# Fitting a nanobody to a DUF3037 protein

An arginine sits on a strand of our target, a DUF3037 domain-containing protein from Bacteroidales, placing a positive charge just two residues from an aspartate. Together with nearby helices and loops, this strand forms the site for a 119-residue nanobody. All structures and outcomes here are computed predictions, plausible but untested by experiment.

Target sequence: MHDRDLYEYAVIRYVPDIEREEFVNVGLVMMCKRRRWMRVDIDVDCKRIGCISSIHSYDEIARQLSTFTSISAGEKHAGPIAVLPVEERFRWLTAVKSCCIQTSRPHPGFSDNLEHTFERLMNRLVR

Starting nanobody: EVQLVESGGGLVQPGGSLRLSCAASGFSFEFYAMSWVRQAPGKGLEWVATISPSGEYTDYVDSVKGRFTISRDNAKKSLYLQMNSLRAEDTAVYYCARRDYSGGDKYYRGQGTLVTVSS

A model of the two together, with the target as the first chain:
């Protein structure tokens, strides 16, 4: 009980058109405030993305997805959000946006091994 | 599945040059900032340089500025470090590293390539 960490995760989604309510899961973002821990992984299946839209170029999608990886790693070149505490970075990344990369709502959970939990969620929800 | 393989290390005289390469596989290389880190004998890991996913932004530790150049080729899934004007203190095992999270000292990194700068 005492050794378990409270985490939050959200699924990263390609959403070509919000009004159609169609999307493909393309990554995972997970955060544990207590540990100052945050991780993102991206896995884009171009065939699946192509099935629901060709509106966005791959370069545009890649640019938006690289924001998630850069902010998660705290890379200062990604702008002022990247230097904030992990919880603030997570809230910004998971906020509702008017763009083709969005997330699910955050989901809380408890983990005794954050890295193992992340890989399990990534495999189940994205891969 | 993530694999990073460094190469290009060797023995070189002070003032010489080497070019390190890193081949990446098992992930979408173009979405990640990449770094070179090094470990001198008997010391901990030292960050050397970072390049943004697109390659438009680079940053270096002060001791290598003006001598080392980080670059990437996203089409070839490759990261490079051009090292000029090498000094004895540059002797280390050099690692290619993927930076994608916070909250620990862990990197995805390869086996490393040894650079020895000696007369």
């Amino acid at each position: 009980m005492h050794d378990r960490d409270l985490y939050e995760y959200a699924v990263i989604r390609y959403v070509p058109d919000i009004e159609r309510e169609e999307f493909v899961n393309v990554g995972l973002v997970m955060m544990c405030k207590r540990r100052r821990w945050m991780r993102v992984d991206i896995d884009v299946d171009c065939k699946r993305i192509g099935c629901i839209s060709s509106i966005h170029s791959y370069d545009e999608i890649a640019r938006q997805l690289s924001t998630f990886t850069s902010i998660s790693a705290g890379e200062k070149h990604a702008g002022p959000i990247a230097v904030l505490p992990v919880e603030e970075r997570f809230r910004w990344l998971t906020a509702v946006k008017s763009c083709c990369i969005q997330t699910s709502r955050p989901h809380p959970g408890f983990s005794d091994n954050l890295e193992h939990t992340f890989e399990r969620l990534m495999n189940r929800l994205v891969r | 599945e993530v694999q990073l393989v460094e190469s290009g290390g060797g023995l070189v005289q002070p003032g010489g040059s080497l070019r390190l390469s890193c081949a990446a596989s098992g992930f979408s290389f173009e979405f990640y900032a990449m770094s070179w880190v090094r470990q001198a004998p008997g010391k901990g890991l030292e960050w050397v340089a970072t390049i943004s996913p697109s390659g438009e932004y680079t940053d270096y530790v002060d001791s290598v500025k003006g001598r080392f150049t980080i670059s990437r080729d996203n089409a070839k899934k490759s990261l490079y470090l051009q090292m000029n004007s090498l000094r004895a203190e540059d002797t280390a095992v050099y690692y290619c590293a993927r930076r994608d999270y916070s909250g620990g000292d862990k990197y995805y990194r390869g086996q490393g390539t040894l650079v020895t700068v000696s007369s």

Each design adds mutations to the running best, initially the starting nanobody, and is compared with it.

## The binding loops and the target's charged surface

The first design combines R99→F and S102→Y in CDR3, the third binding loop. Versus the running best, it is predicted to bind far more weakly. Binder R99 originally forms a salt bridge with target E75, while S102 hydrogen-bonds to target M38, S72 and R89. The variant has no reliable placement, so lost charge and added bulk are only possible causes.

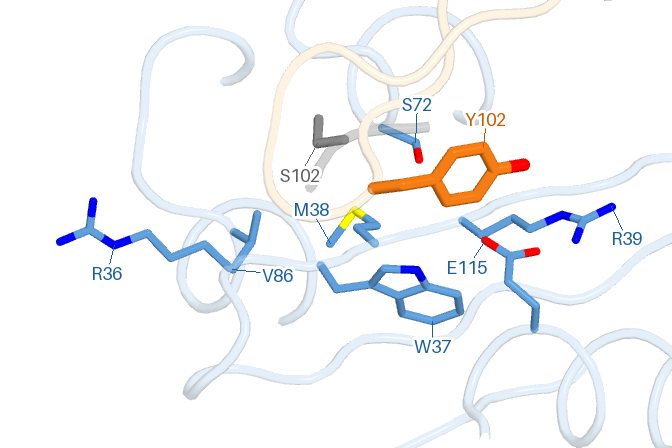
Binder S102→Y, with the old side chain in gray, the new one in orange, and target residues including M38, S72 and V86 in blue. These views use one predicted model apiece and draw its polar contacts as dashes; the description keeps to bonds found in a majority of the models.

When introduced into CDR1, Y32→K and A33→H greatly impair predicted binding. In the running best, Y32 hydrogen-bonds to target D41 and the I42 backbone and rests on T69, while binder A33 touches target E75. Lysine could in principle pair with D41, but no dependable arrangement emerges to support that idea.

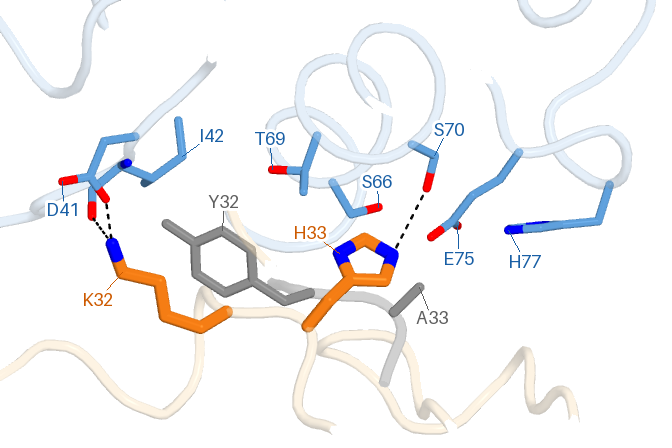
Binder Y32→K and A33→H, with target D41, I42, T69 and E75.

The modeled complex suggests that F31→M, with P53→G in CDR2, loosens binding sharply. The binder's F31 ring normally lies in a hydrophobic patch of target I42, V44, Y58, A62 and L65, and its P53 leans on target S66. Both replacements are more flexible, which may cost a snug fit, though their contacts remain uncertain.

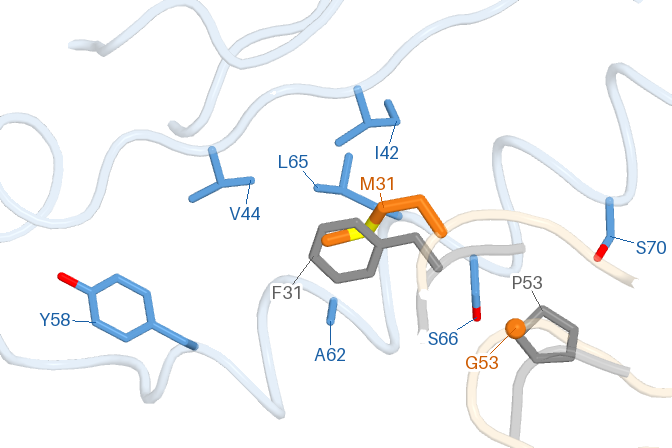
Binder F31→M and P53→G, with target I42, V44, Y58, L65 and S66.

If E30→V and T50→Y go ahead, the running best is expected to be roughly matched. Binder position 30 gives up its hydrogen bond and packing with target Y58 and touches A62 instead. Y50 settles against target E75, which threonine only grazes, but binder A33 loses its contact there. Gains and losses may cancel, and neither mutation is kept.

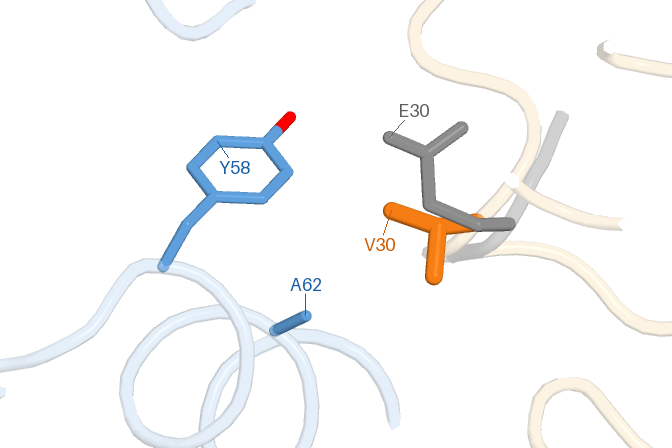
Binder E30→V beside target Y58 and A62.

For the design with R98→A and S102→F, predicted binding is much worse. Alanine cannot make R98's salt bridge to target D41, and phenylalanine lacks the hydroxyl that serine offers target R89. Removing R98 should ease repulsion from the strand's arginine, target R39, but the variant cannot be placed well enough to weigh these effects.

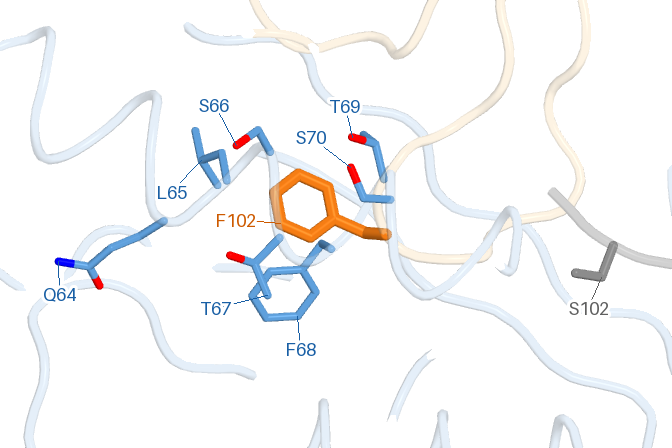
Binder S102→F, laid onto the earlier design's pose, with target L65, S66, F68 and T69.

## The hydrophobic patch and its surroundings

With F31→W and S102→F, the binder is predicted to hold the target far less firmly. Tryptophan may be too large for the patch around target V44 and L65, and phenylalanine may crowd serine's spot beside target M38 and S72. Without a trustworthy structure, either could be responsible.

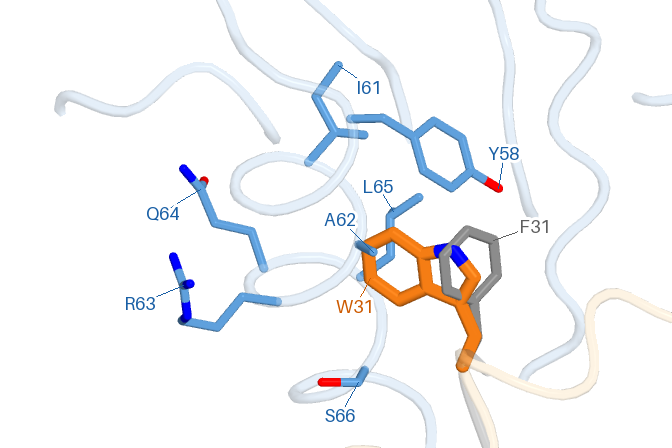
Binder F31→W, laid onto the earlier design's pose, with target Y58, I61, A62 and L65.

Next comes F31→V with Y101→V, which is computed to bind far more weakly than the running best. Both mutations remove a ring: F31 from the hydrophobic patch, and Y101 from against target R39 and E115. Valine may be too short to fill the patch, but the new contacts are unresolved.

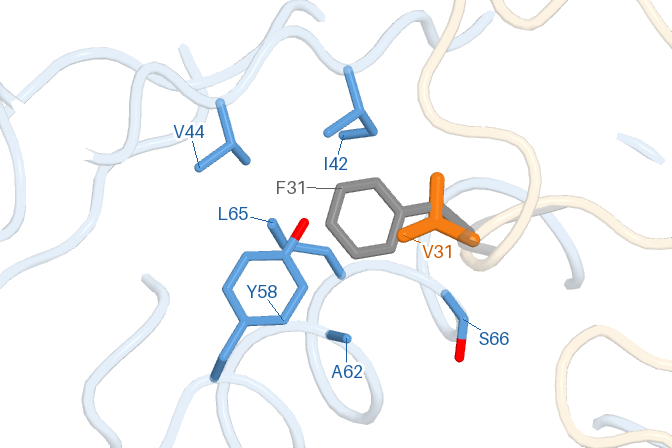
Binder F31→V, laid onto the earlier design's pose, with target I42, V44, Y58 and L65.

Introducing S52→Q and R98→Y severely impairs modeled binding. Binder S52 sits against target H77, where glutamine would need more room, and tyrosine cannot replace the charge that R98 offers target D41. These are inferences from the old contacts, since the variant finds no convincing position.

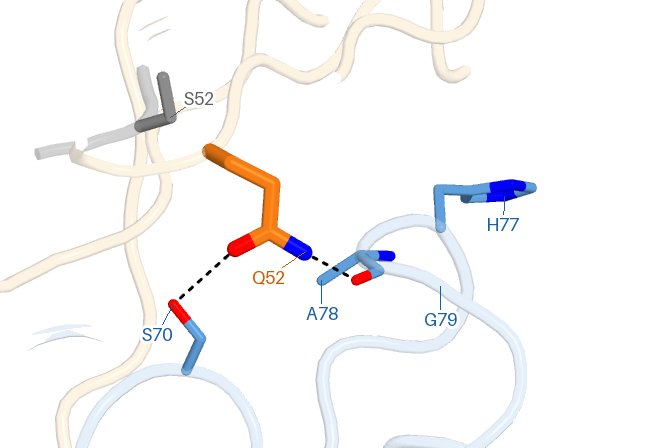
Binder S52→Q near target S70, H77, A78 and G79.

Modeling suggests that Y32→I with Y57→L loosens binding. Isoleucine has no hydroxyl to bond with target D41 and I42, and leucine replaces a ring that rests on target H77. How this variant sits is unclear, and the starting nanobody remains the running best.

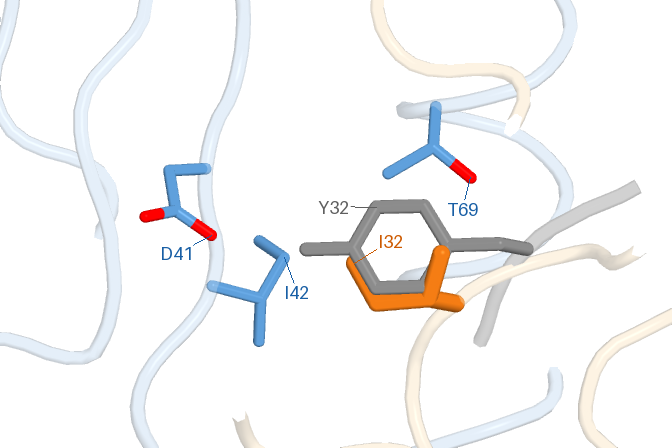
Binder Y32→I with target D41, I42 and T69.

## CDR3 along the target's strand

If Y101→G and S102→T go ahead, the running best is predicted to be outperformed by a wide margin. Glycine gives up tyrosine's packing against target R39 and E115 and only skims the surface. Threonine keeps hydrogen bonds to target M38, S72 and R89 and adds packing against V86. Binder R99 also gains a hydrogen bond to the target's A73 backbone.

Threonine's extra methyl group may fill a small gap while glycine lets the loop settle, but their contributions cannot be separated. Both carry forward in the new running best.

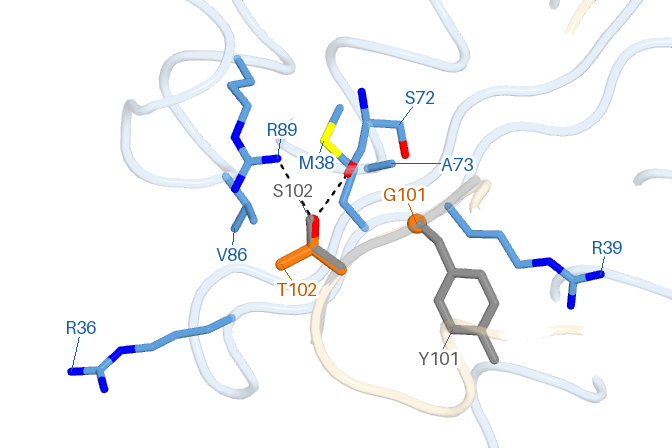
Binder Y101→G and S102→T, with target M38, R39, S72, V86 and R89.

For the S28→N and D100→R design, the computed interface binds better. In CDR1, N28 hydrogen-bonds to the target's V44 backbone, whereas serine only brushes target Y58. Position 100 trades a salt bridge with target R39 for one with E115, and backbone bonds to target V40 and S72 for one to R39.

The new arginine also lies against target R39 despite their shared charge, while aspartate's repulsion from target D41 disappears. Either mutation could drive the gain, and both join the running best.

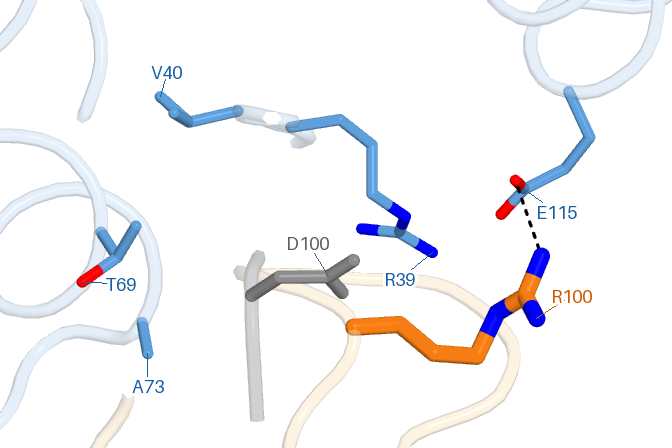
Binder D100→R with target R39, V40 and E115.

With R100→E and T102→S, the binder is expected to hold the target less firmly. Glutamate forms a salt bridge with target R39, but the bridge to E115 goes, as does binder G103's backbone bond to R39. Serine keeps most of threonine's hydrogen bonding but loses its contact with target V86. Pairing with R39's charge apparently does not cover these losses.

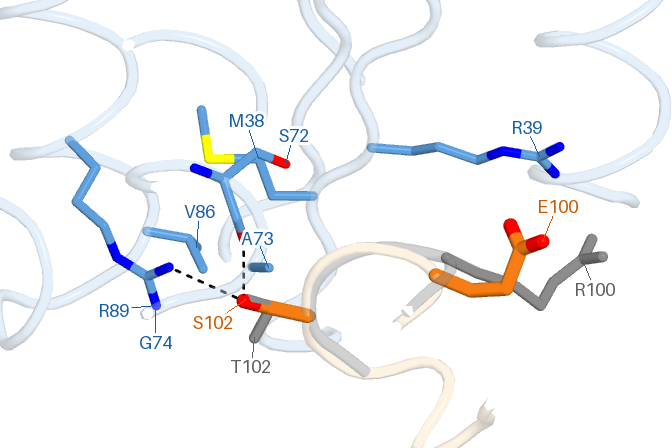
Binder R100→E and T102→S, with target R39, S72, V86 and R89.

Set against the running best, the T50→K and T102→I design has weaker predicted binding. K50, like threonine, hardly reaches target E75. I102 keeps the backbone bond to target M38 and touches A73, but loses the bonds to R39, S72 and R89 and the packing against V86. Elsewhere, binder Y108 gains a bond to target R39, while binder A33 and G103 lose contacts. The missing hydroxyl at 102 is a plausible cause.

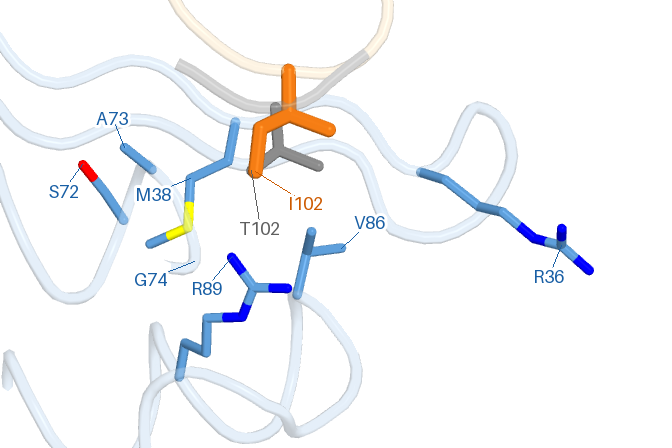
Binder T102→I with target M38, S72, A73, V86 and R89.

When introduced together, G101→Y and T102→S impair predicted binding. Tyrosine lies against target W37, R39 and E115, but serine holds only the M38 backbone bond and a contact with target A73. Binder Y108 gains a bond to target R39, while binder R100 loses its backbone bond and packing there, and Y32 loses its bond to target D41. Restoring this starting pair seems to unsettle the wider interface.

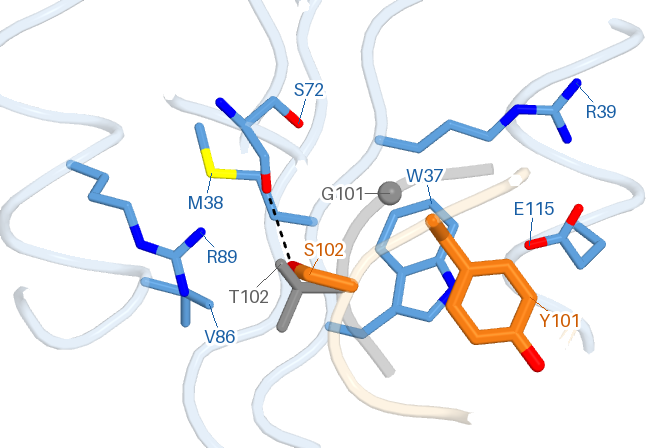
Binder G101→Y and T102→S, with target W37, M38, R39 and E115.

## CDR1's polar contacts

The modeled complex suggests that E30→K with Y32→S loosens binding. K30 only grazes target Y58, where glutamate makes a hydrogen bond, and S32 keeps none of tyrosine's contacts. Binder F31 gains target C46 and I61 but loses I42 and its backbone bond to T69, and binder R99 replaces A33 in packing against target E75. The residues flanking F31 may therefore help to position its ring.

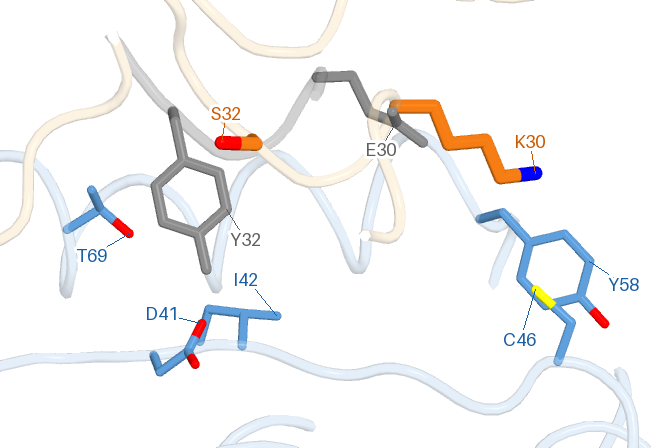
Binder E30→K and Y32→S, with target D41, I42, C46, Y58 and T69.

## The whole interface

The best design overall carries S28→N, D100→R, Y101→G and S102→T. It is predicted to bind far better than the start, with moderate confidence in the modeled interface.

Final nanobody: EVQLVESGGGLVQPGGSLRLSCAASGFNFEFYAMSWVRQAPGKGLEWVATISPSGEYTDYVDSVKGRFTISRDNAKKSLYLQMNSLRAEDTAVYYCARRRGTGGDKYYRGQGTLVTVSS

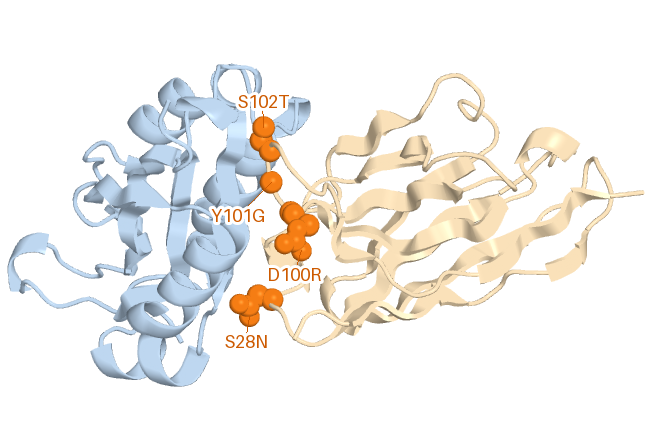
The final complex, with the target in pale blue, the binder in pale orange, and side chains that differ from the start as orange spheres.

Because mutations come in pairs, preferences at single positions are inferences. In CDR1, the predictions favor phenylalanine at 31 for the target's hydrophobic patch, tyrosine at 32 for target D41 and I42, and asparagine at 28 for the target's V44 backbone. In CDR3, they favor arginines at 98, 99 and 100, paired with target D41, E75 and E115 respectively. Glycine follows at 101, then threonine at 102, which hydrogen-bonds to target S72 and R89 while touching V86.

Binder positions 30 and 50 tolerate valine and tyrosine together. The predictions disfavor designs that replace F31 or Y32, remove those arginines, or put a bulky or purely hydrophobic side chain at 102.